# Side-chain changes in a nanobody against a PEGA domain-containing protein

The target, a PEGA domain-containing protein from Gammaproteobacteria: MPIYAIVEDDGTISRVHSTPDLYVEASPDVTDATHYYDRDSREIREKLPAEVSASVDGLTITLVGVPVGALVDIRGHRQQAESDTLTVEVDAPGQYDIRVHGVPRYLDAALTVEV

The starting binder, a 126-residue nanobody: QVQLVESGGGLVQPGGSLRLSCAASGSLFEYNTMGWYRQAPGKQRELVAHITDSGSTKYADSVKGRFTISRDNAKNTVYLQMNSLKPEDTAVYYCNEKPQKIRFPGSEYEDPEDSWGQGTQVTVSS

The two are predicted to dock like this:
Amino acid sequence: MPIYAIVEDDGTISRVHSTPDLYVEASPDVTDATHYYDRDSREIREKLPAEVSASVDGLTITLVGVPVGALVDIRGHRQQAESDTLTVEVDAPGQYDIRVHGVPRYLDAALTVEV
Amino acid sequence: QVQLVESGGGLVQPGGSLRLSCAASGSLFEYNTMGWYRQAPGKQRELVAHITDSGSTKYADSVKGRFTISRDNAKNTVYLQMNSLKPEDTAVYYCNEKPQKIRFPGSEYEDPEDSWGQGTQVTVSS
Repeated sequence: MPIYAIVEDDGTISRVHSTPDLYVEASPDVTDATHYYDRDSREIREKLPAEVSASVDGLTITLVGVPVGALVDIRGHRQQAESDTLTVEVDAPGQYDIRVHGVPRYLDAALTVEV
Repeated sequence: QVQLVESGGGLVQPGGSLRLSCAASGSLFEYNTMGWYRQAPGKQRELVAHITDSGSTKYADSVKGRFTISRDNAKNTVYLQMNSLKPEDTAVYYCNEKPQKIRFPGSEYEDPEDSWGQGTQVTVSS
């Protein structure tokens, strides 16, 4: 996705926003889903894969490889991971779709877990 | 705020049929187990039937083969089709919603309570 300048109705490029007036030249294949801006290197970089895997013991799902700080969504519930491992306890057998997202340098991950 | 509204109760002769409906609002209906319970005078409330989010059903022995529970997630509604009714089926029938429990370790999380309807009277008498 291209990086956008913020433009007011009259064509003025605004500086009223809390976001700095930072824009970075990018190739046409860059998107917010596939790339992020690394402020330390001042470069646009490809997102890293999140190598999240799941195991099941009874009604307990254990996720490993979770990017620290990521949001984990399951059936309308959302939890921020404080470590690379997150345990989820469910109350019924079934198929559970889990989404792991919200850390800019990592690709979103999606898992389907049979409990 | 979850609200459950039952309908379809009434007076019916033995051998007759009734269809109960329960419309839910304010809930994540599609993920919850829905159920029908009944309570006759002087008796404890008993499970009649339930249906899970995946469609699995369970019936009390006394109603197997005569009653069918079903759900329509698009309408947030659970149904109880009651056929071959007997006088011993006379009771107040209650809709129940059992919220799914999903817990994350380390959270200050309490299990959500079941929700109940106000009940609808079913009377089977000559």

The site lay on target strands carrying I74, H77, Q79 and T87 to V90, with R75 and D91 in adjoining loops. The nanobody, numbered sequentially here, engaged it mainly through CDR3 residues 100 to 105, while its Y31 (CDR1) and D53 (CDR2) met target R75.

Nothing was tested at the bench: all structures and binding effects were computed. Each mutant was compared with the reference, the best design up to that point.

## N32D+Q100S+Y109G

Binding-wise, N32D+Q100S+Y109G was predicted to be about unchanged, and the starting design remained the reference. Binder Q100 had hydrogen-bonded to target R75, D91 and Y96, whereas the shorter serine reached only R75. Binder I102 left R75 for target V90 and Y96, perhaps compensating. Positions 32 and 109 made no lasting contact before or after.

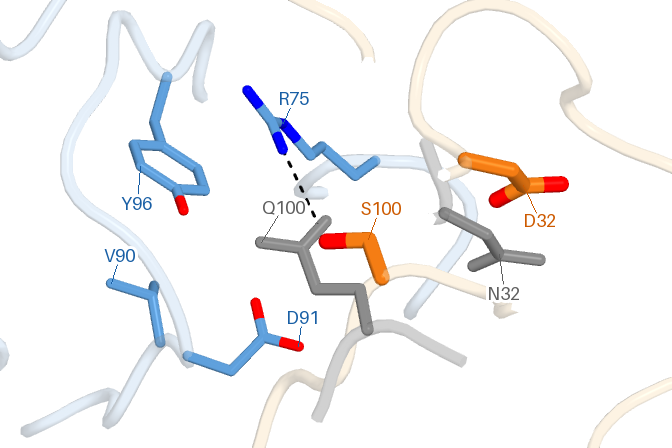
Q100S and N32D with target R75, V90, D91 and Y96, showing old side chains in gray, new ones in orange and target residues in blue. In every panel, a dashed line is a polar contact in that particular model; the description keeps to bonds found in a majority of the models.

## Y31F+R103Y+G106P

Engineered into the reference, Y31F+R103Y+G106P tightened predicted binding, and this mutant became the reference. Y103 kept the arginine's backbone pairing with target E89 and added packing and another hydrogen bond there. F31 lay against target R75 as the tyrosine had. P106 made no steady contact but may have stiffened CDR3. Credit could not be divided among the changes.

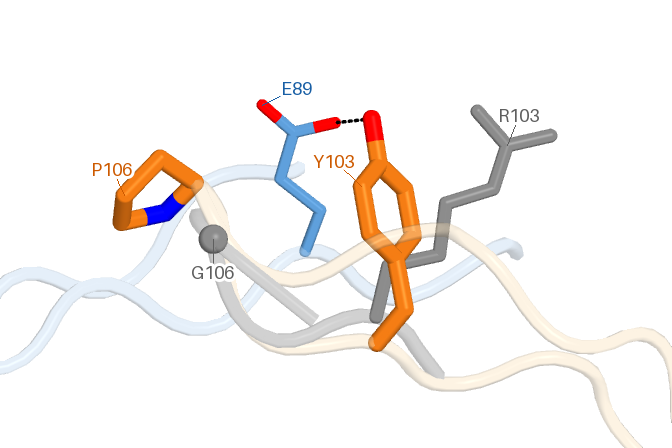
R103Y and G106P with target E89.

## P105V+S107P+E108P+D111S

The thing to know about P105V+S107P+E108P+D111S is that it greatly strengthened the modelled interaction, making this the new reference. Proline has no backbone NH to donate. Valine does, and V105 paired its backbone with target T87, extending the strand-like pairing at binder position 103.

The backbones of binder P108 and P106 now hydrogen-bonded to target Q79, and binder Y109 rested against it. P107 and S111 only grazed the target. Better pairing and a more rigid loop were plausible contributors, though neither was tested alone.

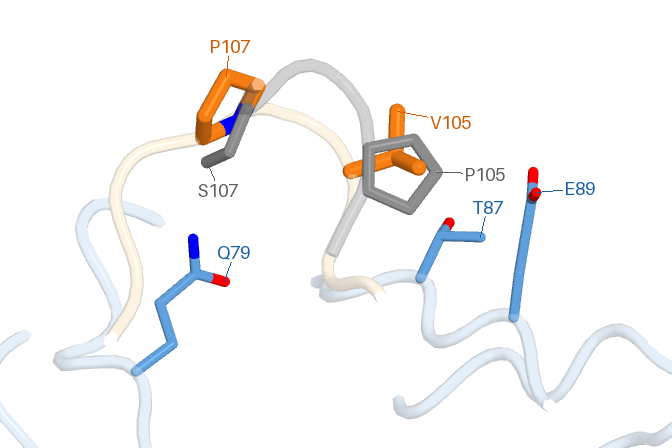
P105V and S107P with target Q79, T87 and E89.

## K101L+Y109T+S111Y

In the model, K101L+Y109T+S111Y bound far more weakly and was dropped. L101 added packing and backbone pairing with target D91, but T109 lost the tyrosine's contact with target Q79, and Y111 lost the serine's light touch on target H77. Binder P106 also lost its bond to Q79, suggesting that this side of CDR3 had loosened.

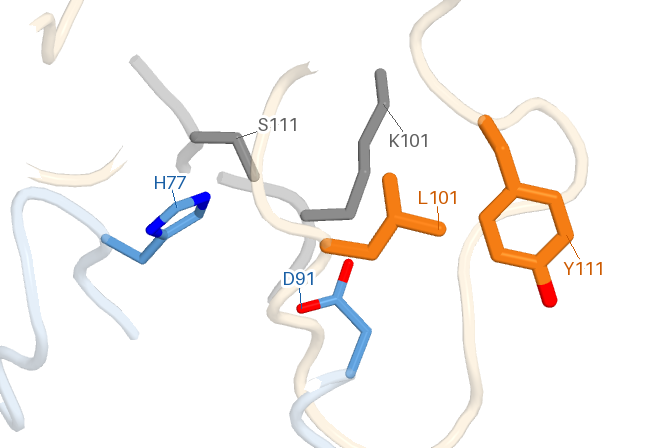
K101L and S111Y with target H77 and D91.

## P108Y

Introducing P108Y sharply loosened predicted binding, so the reference stood. Tyrosine retained the backbone hydrogen bond to target Q79, yet binder F104 lost its packing on target V72, and binder V105 its packing on target T87. Proline's value here probably lay in shaping the loop for its neighbours.

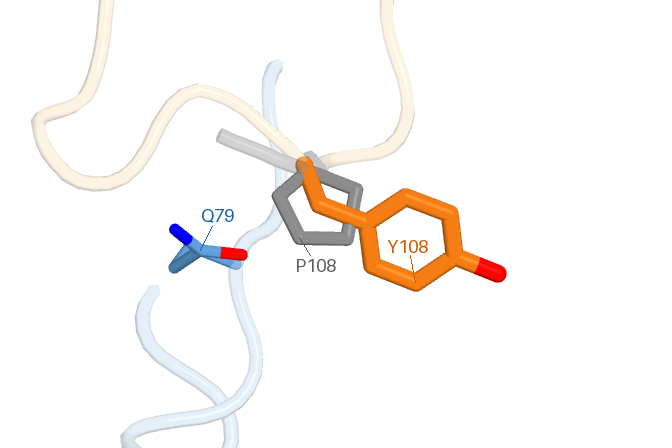
P108Y with target Q79.

## Y103R

Y103R weakened the computed interaction and was not kept. Both residues paired backbones with target E89 and packed against it, so the contacts did not explain the difference. This reversion did isolate a preference for tyrosine, even though arginine's charge might seem the natural match for a glutamate.

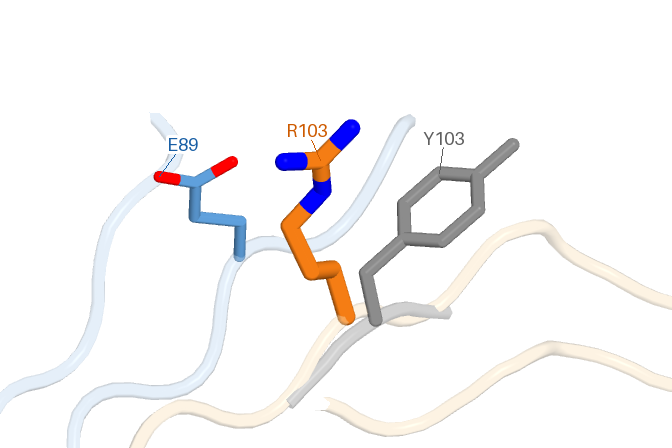
Y103R with target E89.

## Y109M

Predicted binding of Y109M was severely impaired, and it was set aside. The binder's tyrosine had leaned on target Q79. Methionine instead packed against target R78 and Q80, with backbone hydrogen bonds to R78 and Q79. Meanwhile binder F104 lost target V72, and binder V105 lost its packing on target T87 and E89. The new contacts apparently came at the expense of the loop's central fit.

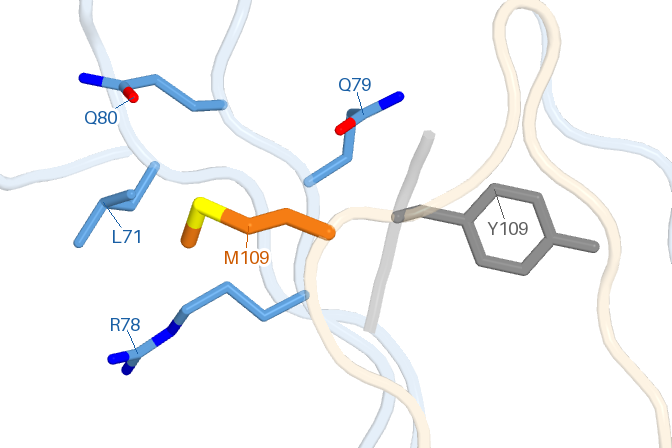
Y109M with target L71, R78, Q79 and Q80.

## Q100N+I102N+S111Y

Built into the reference, Q100N+I102N+S111Y greatly loosened modelled binding and was discarded. The nanobody adopted a different pose, with N102 against target A33 and neither N100 nor Y111 in steady contact. Binder I102 had nestled among target I74, R75, H77 and V90. A polar amide probably suited that partly hydrophobic patch poorly, although the accompanying changes could also have driven the move.

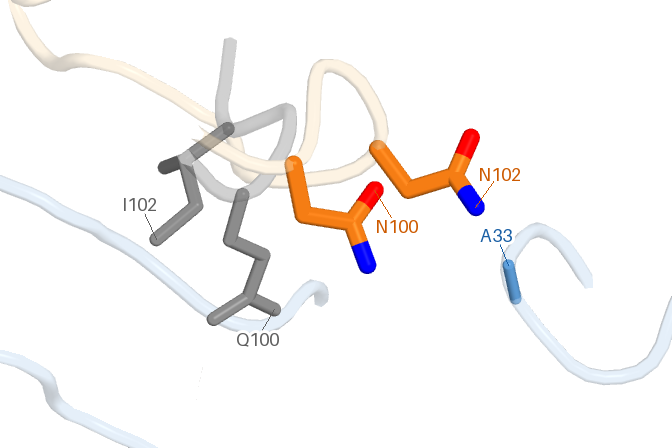
I102N and Q100N with target A33, the reference laid onto the mutant's pose.

## P112Q

P112Q was expected to weaken the interaction greatly, and the reference stayed. Binder P112 had sat against target G76 and H77, while glutamine touched only H77. Binder I102, F104 and Y109 also lost packing on target R75, V72 and Q79, respectively. Such scattered losses suggested that the proline ring braced the whole loop.

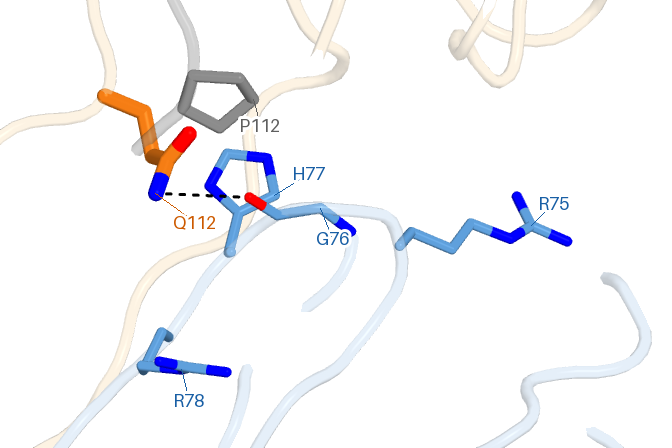
P112Q with target R75, G76, H77 and R78.

## F31Y+Q100P+P112E

For binding, F31Y+Q100P+P112E was predicted to be far worse and was not carried forward. No reliable pose emerged, so its contacts could not be read. Proline at binder position 100 could not have supplied glutamine's side-chain hydrogen bonds, and the ring at 112 was gone again, but the cause remained uncertain.

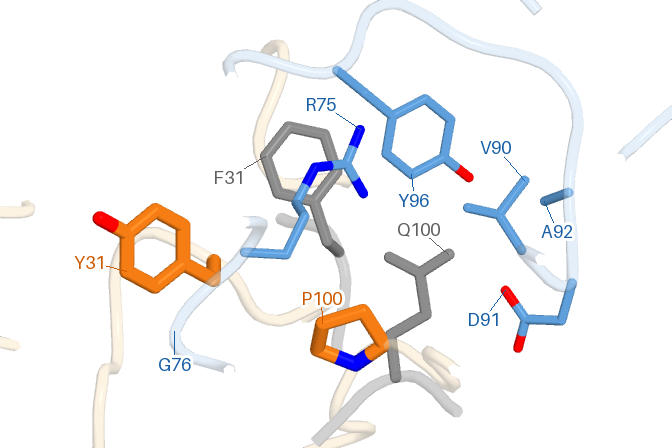
Q100P and F31Y with target R75, G76, V90, D91, A92 and Y96.

## L28A+F31L+Y103F+F104Y

Placed in the reference, L28A+F31L+Y103F+F104Y greatly reduced predicted binding and was rejected. Its placement on the target was also too uncertain to interpret. The changes shrank the CDR1 side chains that had flanked target R75, removed a hydroxyl beside target E89, and added one to a ring that had lain among target V72, I74 and V88. Burying that hydroxyl might have been costly.

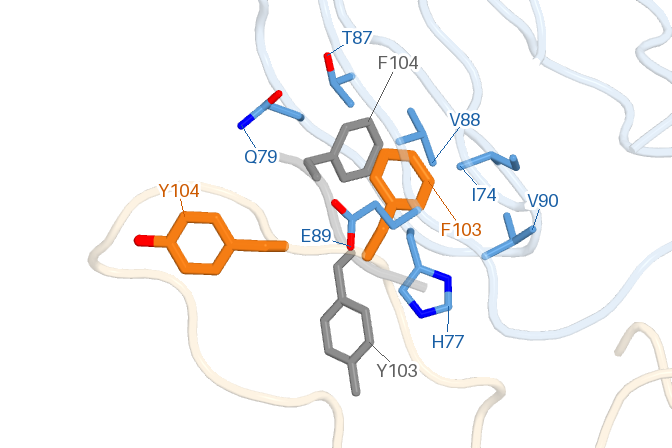
F104Y and Y103F with target I74, H77, Q79, T87, V88, E89 and V90, the mutant laid onto the reference pose.

## F104V

On its own, F104V greatly weakened the modelled interaction, leaving the reference in place. Phenylalanine had spanned target V72, I74, H77, R78, Q79 and V88, whereas valine reached only Q79 and V88. Hydrophobicity alone seemed insufficient: this surface apparently needed the breadth of the ring.

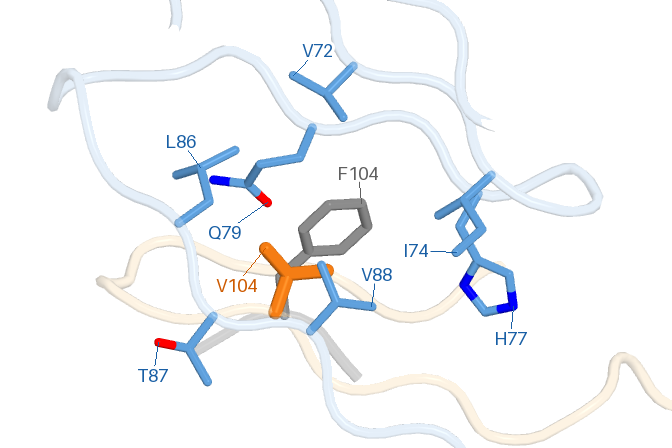
F104V with target V72, I74, H77, Q79, L86, T87 and V88.

## I102L+S111P+P112A

Computed binding of I102L+S111P+P112A was heavily impaired, and it was dropped. L102 traded target R75 for V88, P111 only brushed target H77, and A112 kept the proline's packing while adding a backbone bond to H77. Binder F104, however, slipped off target V72 and R78. Either altered branching at 102 or the relocated proline might have shifted the loop.

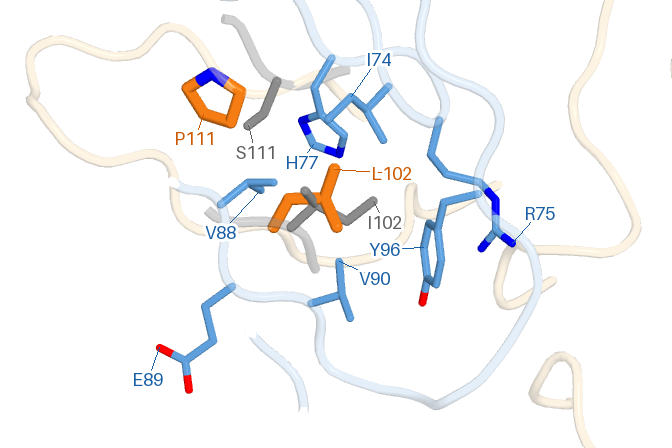
I102L and S111P with target I74, R75, H77, V88, E89, V90 and Y96.

## Q100A+Y103W+V105I+P112R

Added to the reference, Q100A+Y103W+V105I+P112R loosened predicted binding considerably and was not retained. W103 spread onto target V90 and D91, and I105 preserved the valine's contacts. A100 gave up glutamine's hydrogen bonds to target R75, D91 and Y96, while R112 lost packing on target H77 but bonded to it through the backbone. Like every other mutant that replaced P112, this one fared much worse in the model.

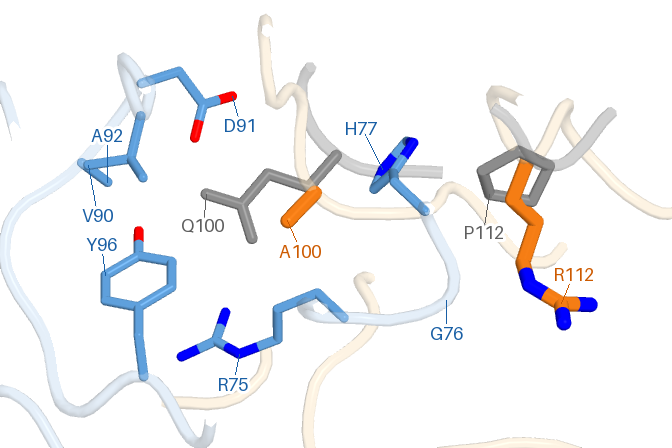
Q100A and P112R with target R75, G76, H77, V90, D91, A92 and Y96.

## D53G

D53G strengthened the predicted interaction and became the reference. In the starting design this CDR2 aspartate had formed a salt bridge with target R75, but by now it made no lasting contact, and neither did glycine. The contacts therefore offered no explanation, although removing an unpaired charge or freeing the backbone might have helped.

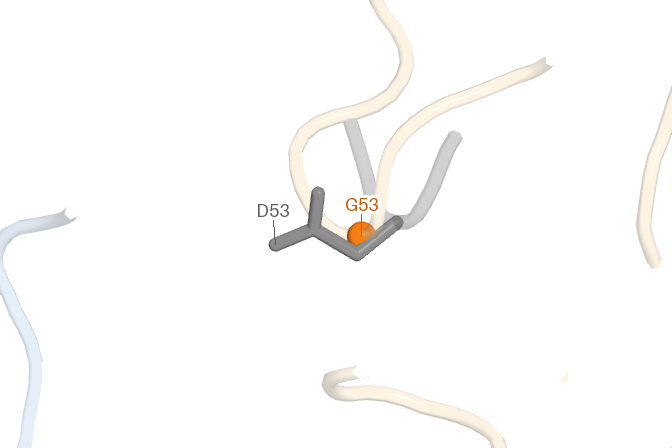
D53G, with no target residue near enough to be drawn.

## The resulting design

The best design overall combined Y31F+D53G+R103Y+P105V+G106P+S107P+E108P+D111S. It had a confidently modelled interface and was predicted to bind far better than the starting nanobody.

Its sequence: QVQLVESGGGLVQPGGSLRLSCAASGSLFEFNTMGWYRQAPGKQRELVAHITGSGSTKYADSVKGRFTISRDNAKNTVYLQMNSLKPEDTAVYYCNEKPQKIYFVPPPYESPEDSWGQGTQVTVSS

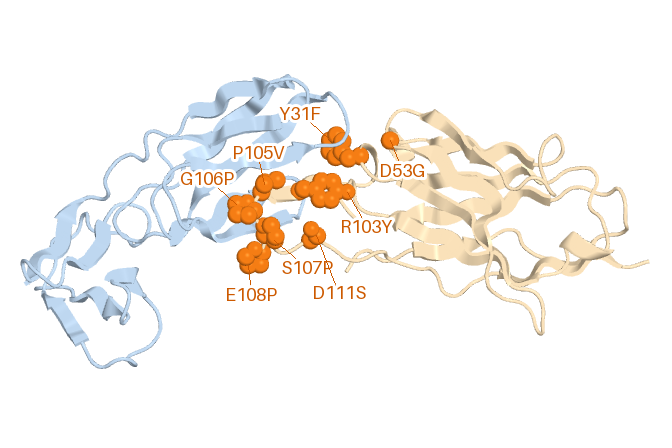
The whole final complex, with the target pale blue, the binder pale orange and side chains that differ from the start as orange spheres.

## What this target wants from a binder

The predictions favored a CDR3 that paired its backbone with target T87 and E89, using valine at binder position 105 and tyrosine at 103. Beside that pairing, they favored a broad nonpolar ring, F104, over target V72, I74 and V88, with the branched I102 against target I74 and V90.

Around this core, the preferred binder had Y109 against target Q79, and P108 and P112 probably holding the loop in shape. Its L28 and F31 flanked target R75, and glycine was favored over aspartate at 53. Binder Q100 linked target R75, D91 and Y96, though it was never changed alone and an early mutant tolerated serine there.

The predictions argued against shrinking F104, replacing P108 or P112, and putting arginine at 103 or methionine at 109. They also warned against chasing extra contacts, since several mutants gained some while disturbing the central packing and were expected to bind much more weakly.